Student: The target is a DUF222 domain-containing protein from Micrococcaceae: MRTTRQHLIVAQTVNAISKGQPGVPYVTALSDGWLLSAPTGSKRICHTVEEVWAAVISVFTDPSLLSRLLKHQQAYADDPDNEGLPARTAQVGSGLTARAAV

The starting antibody Fv, numbered sequentially along VH and along VL, is: VH: QVQLVQSGAEVKKPGASVKVSCKAFGYTFDNYFIHWVRQAPGQGLEWVGWIFPDEGNTKYAQKFQGRVTMTRDTSISTAYMELSRLRSDDTAVYYCARDDELGYKFALDVWGQGTMVTVSS VL: DIQMTQSPSSVSASVGDRVTIACRASQDIDDNLNWYQQRPGKAPQLLIYAADSLHSGVPSRFSGSGSGTDFTLTINSLQPEDFATYYCQQSYGDYFTFGGGTKLEIK

The two are predicted to dock like this:
């Protein structure tokens, strides 16, 4: 991913899917990655979509909330309005979330 | 039907500012980049910048840094471009255009009708 | 900044002719090159994206080719409605740039 525009689309997608959960970091696009800002004030820089999702998933310690996240990721990827980079972003997330739920 | 409708022509004196509006119809405004492109009479197309309406992120061509401000009001699906400290060579038609929905193959697939801005002493 | 050099600046041609317009990028932009048509007094319209993909509704007499730094728009069998100005544009980075344009005129 080489442009700020692509990073903004990823950030928008991750934030839209993960909203409404306490403790979830907010994702901000950078020119070469993403800044994740937790409600606690802690910050982390991620350089891959997988790293972004790993940080988000780590907040979901309750199995029922993790299952809900997986459903949101899958629904987002399957929505015909989210083709292209948004759908791929959600698909990466659902793959990681499914692995974490085992 | 996807459409961009721009505000009407403006006549300004040097040193003034102008604010052009671009109202979007027929799609989810927040999810698509809006670009501004200008064309001086008899000249080519010149990219001014883009805005991402979701959070209001912008990028401007270096030539316009410090003079241009792009904003939006998502409640009315409208993007704005404001150009300050106008001079005669800012006389141009200003277009807004939507970046396409595929996200990774950015192309300007829908254009507004253009807004003529004339700067004369 | 990625500079786009377009040639020729103008060309005169007749209905039925084949016309080729060149566009060169100052650096490798892969296939991130778009073509637009602008008829007099009108807004530009997208013709081709990703170097060689026709936008919806564009006639098959238009074709694009190239990759890297050198790109070509070809119009086979010119029609009266094709007399317009054509622009290339790179979408590789966050800062778009247009070529200088090629005006296609009736001979």
């Amino acid at each position: 991913m080489r442009t700020t525009r692509q990073h903004l689309i990823v950030a928008q997608t991750v934030n839209a899917i993960s909203k409404g959960q306490p403790g979830v970091p907010y994702v901000t696009a950078l020119s070469d990655g993403w800044l994740l800002s937790a409600p606690t004030g802690s910050k982390r820089i991620c350089h891959t979509v997988e790293e972004v999702w790993a940080a988000v998933i780590s907040v979901f310690t309750d199995p029922s909330l993790l299952s809900r996240l997986l459903k949101h990721q899958q629904a987002y990827a399957d929505d015909p309005d989210n083709e292209g980079l948004p759908a791929r972003t959600a698909q990466v997330g659902s793959g990681l979330t499914a692995r974490a739920a085992v | 039907q996807v459409q961009l409708v721009q505000s009407g022509a403006e006549v300004k004196k040097p040193g003034a500012s102008v604010k052009v509006s671009c109202k979007a119809f027929g799609y989810t405004f927040d999810n698509y980049f809006i670009h501004w492109v200008r064309q001086a009479p008899g000249q080519g197309l010149e990219w001014v910048g883009w805005i991402f309406p979701d959070e209001g992120n912008t990028k401007y061509a270096q030539k316009f840094q410090g003079r241009v401000t792009m904003t939006r009001d998502t409640s009315i699906s409208t993007a704005y471009m404001e150009l300050s400290r106008l001079r005669s060579d800012d006389t141009a038609v200003y277009y807004c255009a939507r970046d396409d929905e595929l996200g990774y193959k950015f192309a300007l697939d829908v254009w507004g009708q253009g807004t003529m801005v004339t700067v004369s002493s | 900044d990625i500079q786009m050099t377009q040639s020729p600046s103008s060309v005169s041609a007749s209905v039925g002719d084949r016309v080729t317009i060149a566009c060169r990028a100052s650096q490798d932009i892969d296939d991130n090159l778009n073509w637009y048509q602008q008829r007099p007094g009108k807004a530009p319209q997208l013709l081709i994206y990703a170097a060689d993909s026709l936008h919806s509704g564009v006639p098959s007499r238009f074709s694009g080719s190239g990759s890297g730094t050198d790109f070509t728009l070809t119009i086979n069998s010119l029609q009266p409605e094709d007399f317009a100005t054509y622009y290339c544009q790179q979408s590789y980075g966050d800062y778009f740039t247009f070529g200088g344009g090629t005006k296609l005129e009736i001979k």

Tutor: All structures and binding outcomes here are computed, not measured.

Student: VH D54 rests against target Q12, and VH F106 against target R5 and I9. Would a VH D54E+F106W mutant beat the starting design?

Tutor: Probably not; it is predicted to fall far short, so the start remains the parent. No reliable binding pose emerges. The larger side chains may crowd the interface, but neither can be blamed alone.

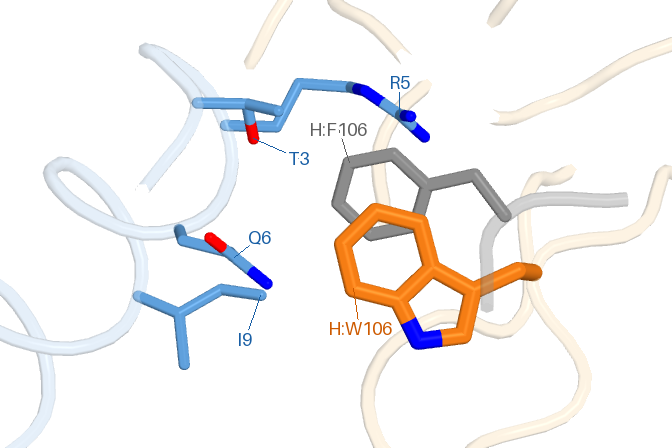
VH F106W near target R5, Q6 and I9, with the old side chain gray, the new one orange and target residues blue. Throughout, dashed lines are the polar contacts of just the one model drawn; the text counts only contacts that most of the models share.

Student: VH D100 has no steady target contact. Tell me plainly whether VH D100R helps or harms binding.

Tutor: It is predicted to help, and this mutant becomes the parent. The arginine has no steady contact either, but VH E101 gains a salt bridge to target R88, while VL Y92 releases target R2. The benefit may be indirect, through the loop's charge or shape.

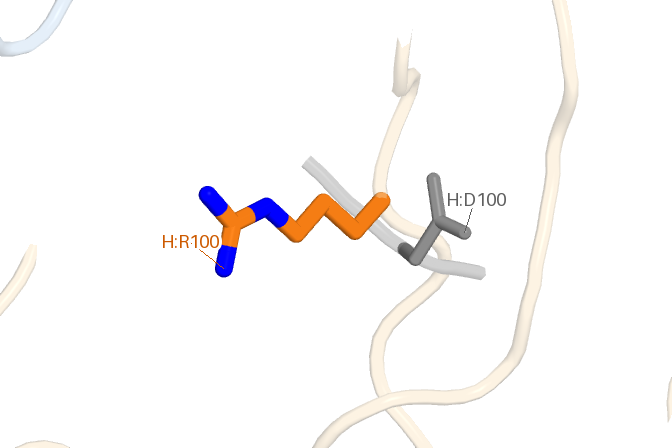
VH D100R, with no target residue near enough to draw.

Student: VH E101 touches target L85, hydrogen-bonds to its backbone and pairs with target R88. VL F96 lies against target R5. Does VH E101T + VL F96Y damage binding?

Tutor: It doesn't; predicted binding improves, and both mutations carry forward. Threonine keeps the target L85 contacts without the salt bridge, and tyrosine adds a hydrogen bond to target R5. VH R100 also bonds to target N82. Either mutation could be responsible.

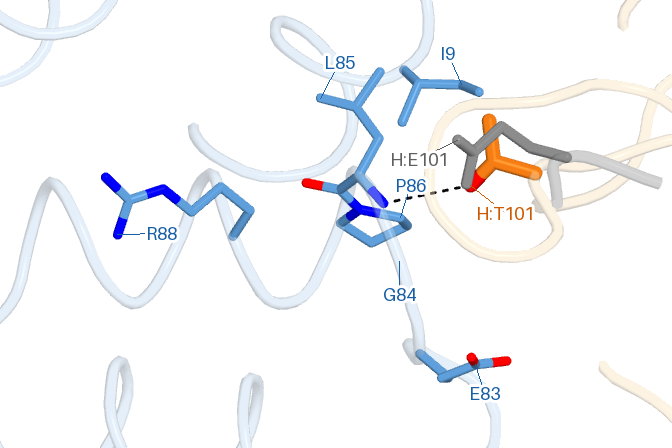
VH E101T beside target L85, P86 and R88.

Student: VH T101 holds target L85 by packing and a bond to its backbone. Does the reversal, VH T101E, make a weaker binder?

Tutor: Yes, weaker in the prediction. The salt bridge to target R88 returns, but VH R100 loses target N82 and P86. Threonine seems to fit better, perhaps because glutamate disturbs the neighboring arginine.

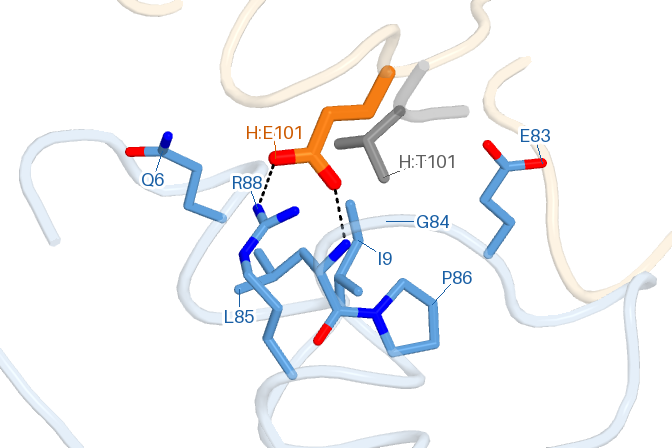
VH T101E near target L85, P86 and R88.

Student: VL Y96 presses against target R5 and hydrogen-bonds to it. Is binding preserved, improved or reduced following VL Y96A?

Tutor: Predicted binding is reduced, so tyrosine stays. Alanine makes no steady contact and is probably too short to reach target R5. That supports a large side chain here without separating the ring's contribution from the hydroxyl's.

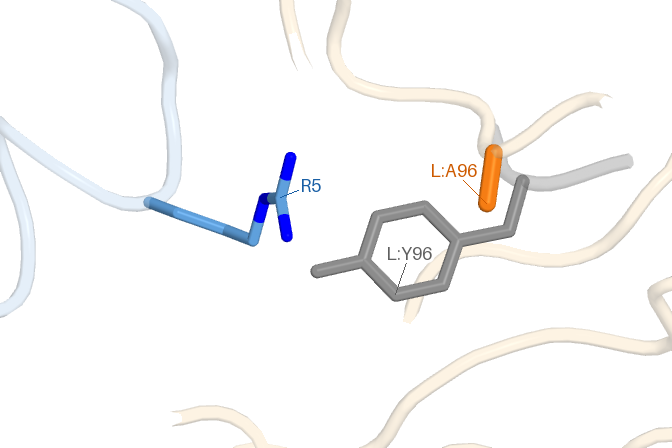
VL Y96A beside target R5.

Student: VH D54 leans on target Q12. If VH D54G were built, would it beat the parent?

Tutor: Probably not; it is expected to fall short. Glycine only grazes target Q12, and VH R100 loses its bonds to target D81 and N82, although VH T28 and N31 pick those partners up. Glycine may leave CDR-H2 too flexible.

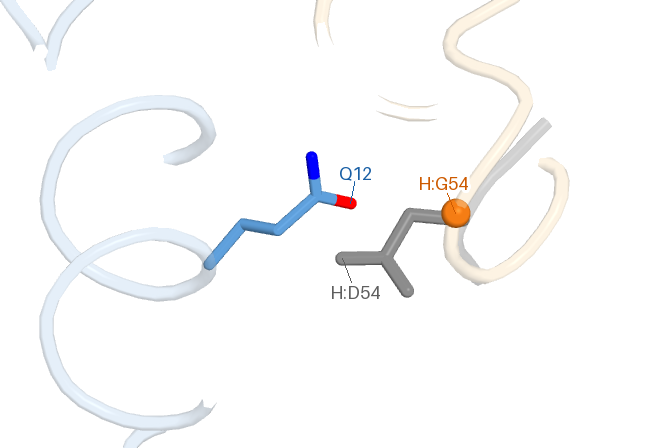
VH D54G beside target Q12.

Student: VH F52 covers target L8 and Q12. Does VH F52E help or harm?

Tutor: It harms predicted binding greatly. Glutamate loses target L8 and scarcely reaches Q12. A charged group is probably a poor substitute for a ring against this helix's exposed leucine.

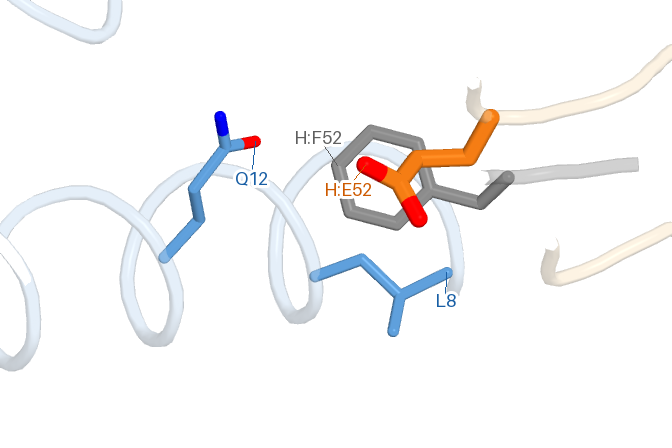
VH F52E facing target L8 and Q12.

Student: VL D94 hydrogen-bonds to the backbone of target T4 and R5, touches and bonds to the T4 side chain, and forms a salt bridge with R5. Assess whether VL D94Y damages binding.

Tutor: It does; modelled binding suffers badly, and no dependable pose remains. A bulky, neutral tyrosine probably cannot replace a compact carboxylate that caps the start of the target helix and pairs with its arginine.

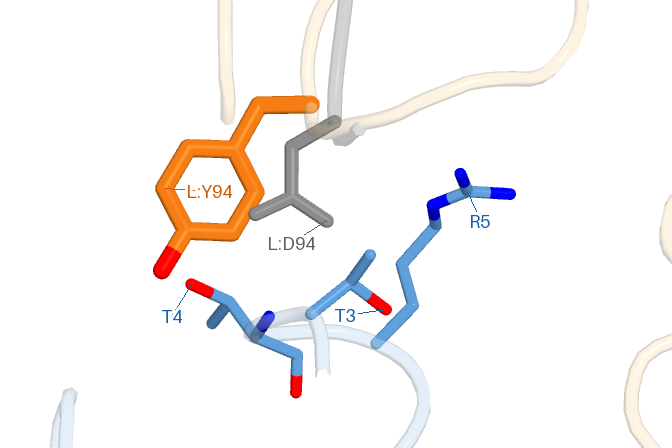
VL D94Y, laid onto the parent's pose, near target T3, T4 and R5.

Student: VH D99 has a salt bridge to target R5, and VH T101 touches target L85 and bonds to its backbone. Does VH D99E+T101V weaken the binder?

Tutor: Yes, it is predicted to be far weaker. Glutamate keeps the bridge and adds packing against target R5, while valine trades the target L85 contacts for P86. The missing hydroxyl or the longer acid could be responsible.

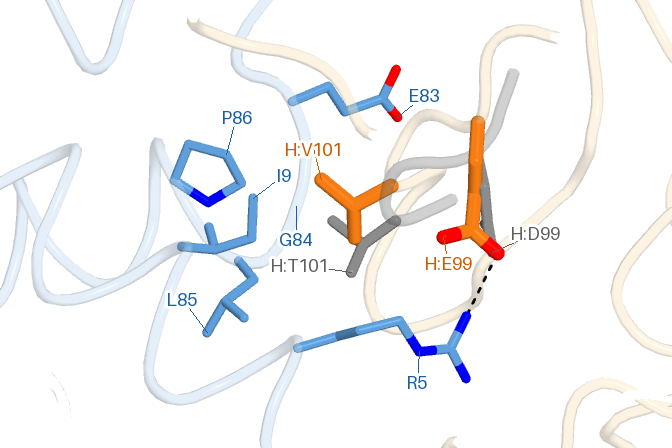
VH D99E+T101V near target R5, L85 and P86.

Student: VH W50 sits against target R5 and L8. Is binding preserved, improved or reduced with VH W50D?

Tutor: Sharply reduced, by prediction. Aspartate forms a salt bridge with target R5, but VH D99 loses its own, and the tryptophan's packing disappears. Charge pairing apparently cannot replace that broad aromatic surface.

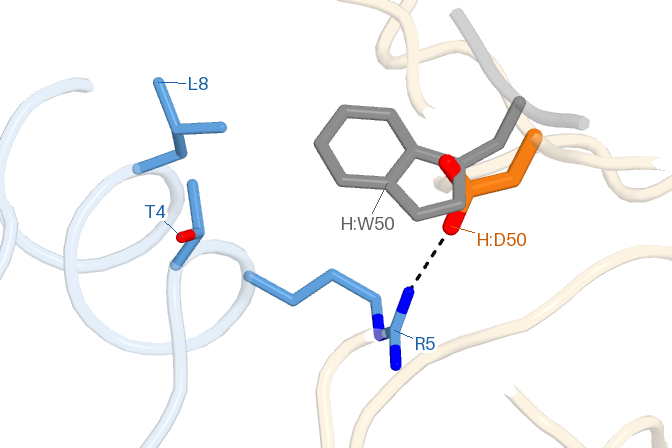
VH W50D near target T4, R5 and L8.

Student: Back to VH T101, with its packing and hydrogen bond at target L85. Would VH T101I outdo the parent?

Tutor: Probably not; its computed binding is weaker. Isoleucine touches target L85 and P86 but loses the hydrogen bond, and VH R100 lets go of target D81, N82 and P86. Together with glutamate and valine, this suggests the position suits something both small and polar.

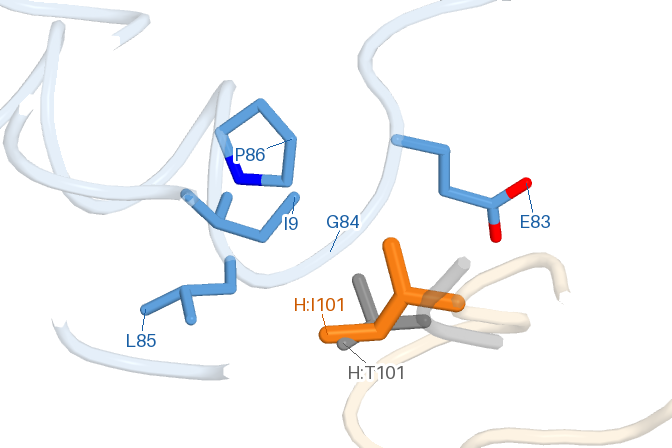
VH T101I beside target G84, L85 and P86.

Student: VH N31 touches and hydrogen-bonds to target Q12, and VH E55 does likewise with target Y26. Plainly, does VH N31R+E55R help or harm?

Tutor: Neither, really, in the prediction, so the parent stays. VH R55 keeps both target Y26 contacts. VH R31 leaves target Q12 for Y76 and N82, plus salt bridges to target D79 and D81, while VH R100 shifts to target E83. Gains and losses may cancel.

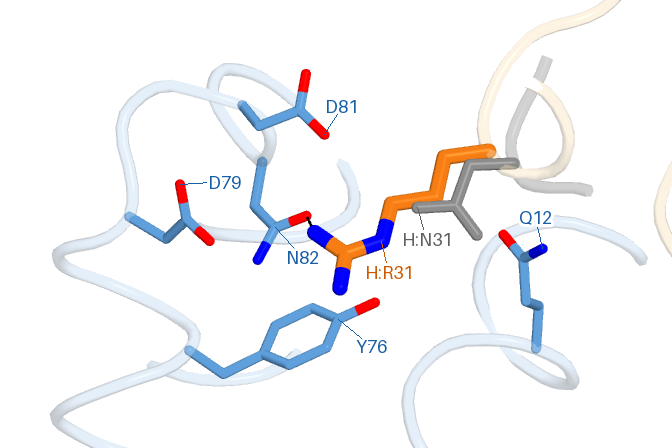
VH N31R among target Q12, Y76, D79, D81 and N82.

Student: The parent's VH W50 still covers target R5 and L8. Does VH W50R damage binding?

Tutor: It does; predicted binding suffers severely, with no trustworthy pose. Arginine would put positive charge beside target R5, but since aspartate also fares badly, losing the ring is the likelier shared cause.

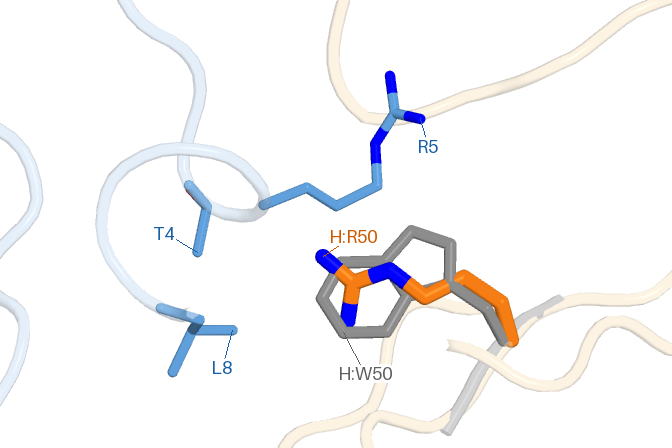
VH W50R, laid onto the parent's pose, near target T4, R5 and L8.

Student: VL D94 grips target T4 and R5 through hydrogen bonds and a salt bridge. Does VL D94T make a weaker binder?

Tutor: Yes, far weaker as modelled, and its placement is uncertain. Threonine is small and polar, so bulk alone seems not to explain the tyrosine result. Both lack the carboxylate.

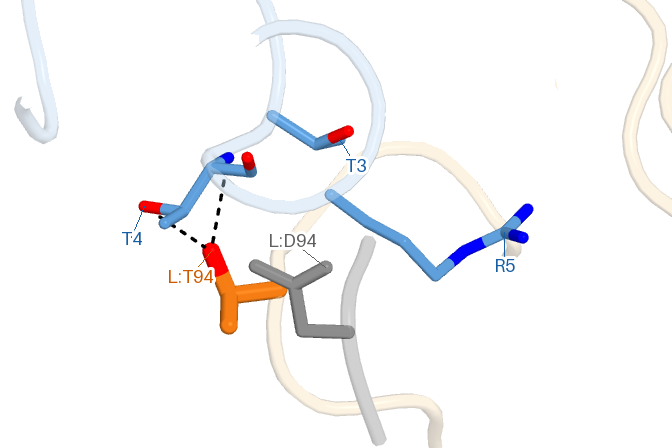
VL D94T near target T3, T4 and R5.

Student: VL G93 bonds to target R5 through its own backbone. Is binding preserved, improved or reduced following VL G93D?

Tutor: Predicted binding is improved, and this becomes the parent. The backbone bond persists, no new contact appears, and VH D99 loses its salt bridge to target R5. The contacts don't explain the gain, though extra negative charge near that arginine might contribute.

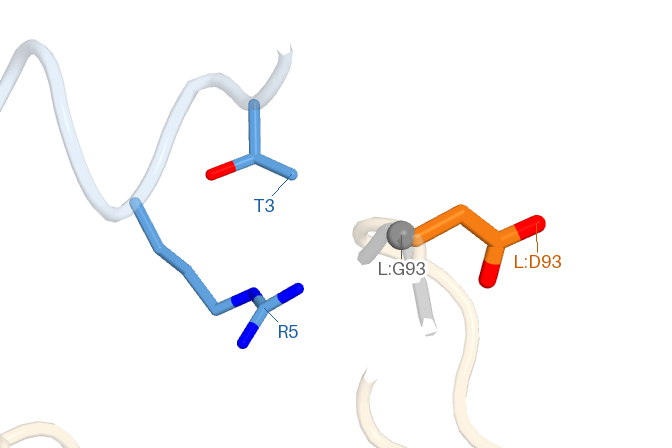
VL G93D beside target T3 and R5.

Student: VH R100 bonds to target Q12, N82 and the D81 backbone, and touches P86. VH F106 meets target R5, Q6 and I9. Would VH R100V+F106Y beat the parent?

Tutor: Probably not; it is predicted to bind less well. Valine has no steady contact, tyrosine keeps only target I9, and VH T101 loses its bonds to the target backbone. CDR-H3 seems less well seated, though either mutation could cause that.

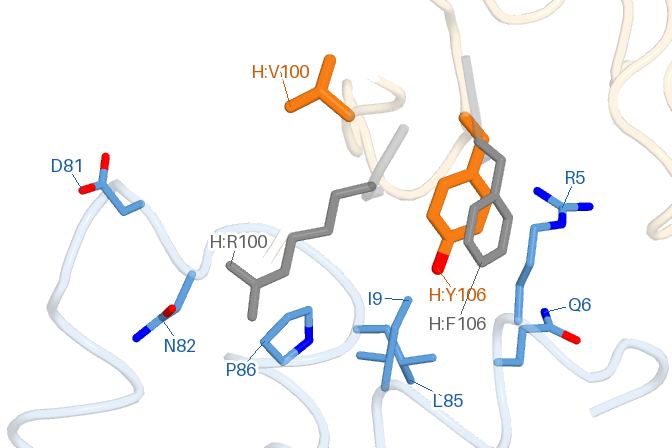
VH R100V+F106Y near target R5, I9, D81 and N82.

Student: VL N32 only brushes target R2. Does VL N32L help or harm?

Tutor: Neither, really; expected binding is about equal, and the parent stays. Leucine also just skims target R2, so this peripheral position probably contributes little.

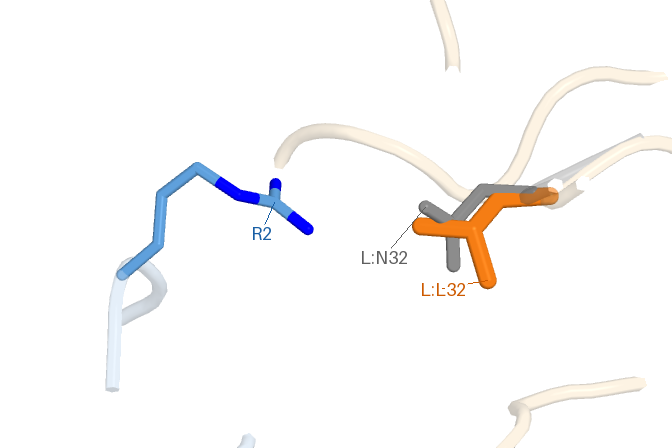
VL N32L beside target R2.

Student: VL D93 bonds through its backbone to target R5, while VL D94 engages target T3, T4 and R5. Assess whether VL D93S+D94S damages binding.

Tutor: It does; computed binding drops steeply, leaving no credible pose. The serines remove both negative charges. Their effects aren't separated, but the other VL D94 mutants suggest that losing that aspartate could suffice.

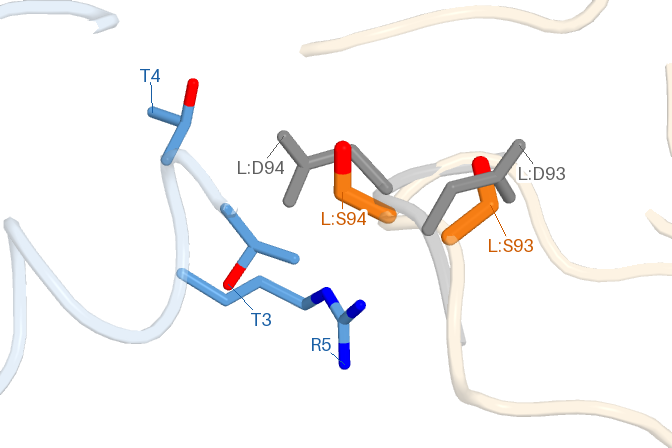
VL D93S+D94S, laid onto the parent's pose, near target T3, T4 and R5.

Student: Which design ranks best overall?

Tutor: The one with VH D100R+E101T and VL G93D+F96Y, predicted to bind far better than the start, in a confidently modelled pose: VH: QVQLVQSGAEVKKPGASVKVSCKAFGYTFDNYFIHWVRQAPGQGLEWVGWIFPDEGNTKYAQKFQGRVTMTRDTSISTAYMELSRLRSDDTAVYYCARDRTLGYKFALDVWGQGTMVTVSS VL: DIQMTQSPSSVSASVGDRVTIACRASQDIDDNLNWYQQRPGKAPQLLIYAADSLHSGVPSRFSGSGSGTDFTLTINSLQPEDFATYYCQQSYDDYYTFGGGTKLEIK

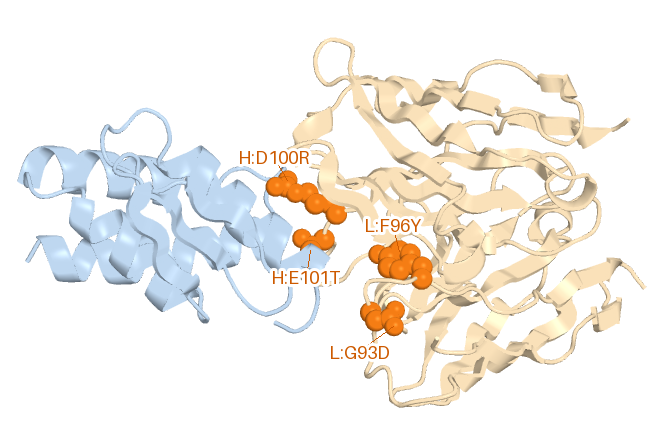
The final complex, with the target pale blue, the binder pale orange and side chains that differ from the start as orange spheres.

Student: What does this target want from a binder?

Tutor: The predictions favor acidic and aromatic residues around target R5: aspartate at VL 94 above all, another at VL 93, and tyrosine at VL 96. Along the same helix, they favor the rings of VH W50 and F52 against target L8. VH F33 and F106 also cover this helix, though no mutant isolates them.

Toward the target stretch from D81 to P86, they favor arginine at VH 100 and a small, hydrogen-bonding threonine at VH 101. VL 32 appears tolerant, as do VH 31 and 55 when changed together.

They disfavor removing the VL 94 carboxylate, replacing the VH 50 or 52 rings with charges, cutting VH 54 to glycine or VL 96 to alanine, and putting a long acid or purely hydrophobic side chain at VH 101. A new salt bridge is no assurance of better predicted binding when it costs packing or neighboring hydrogen bonds.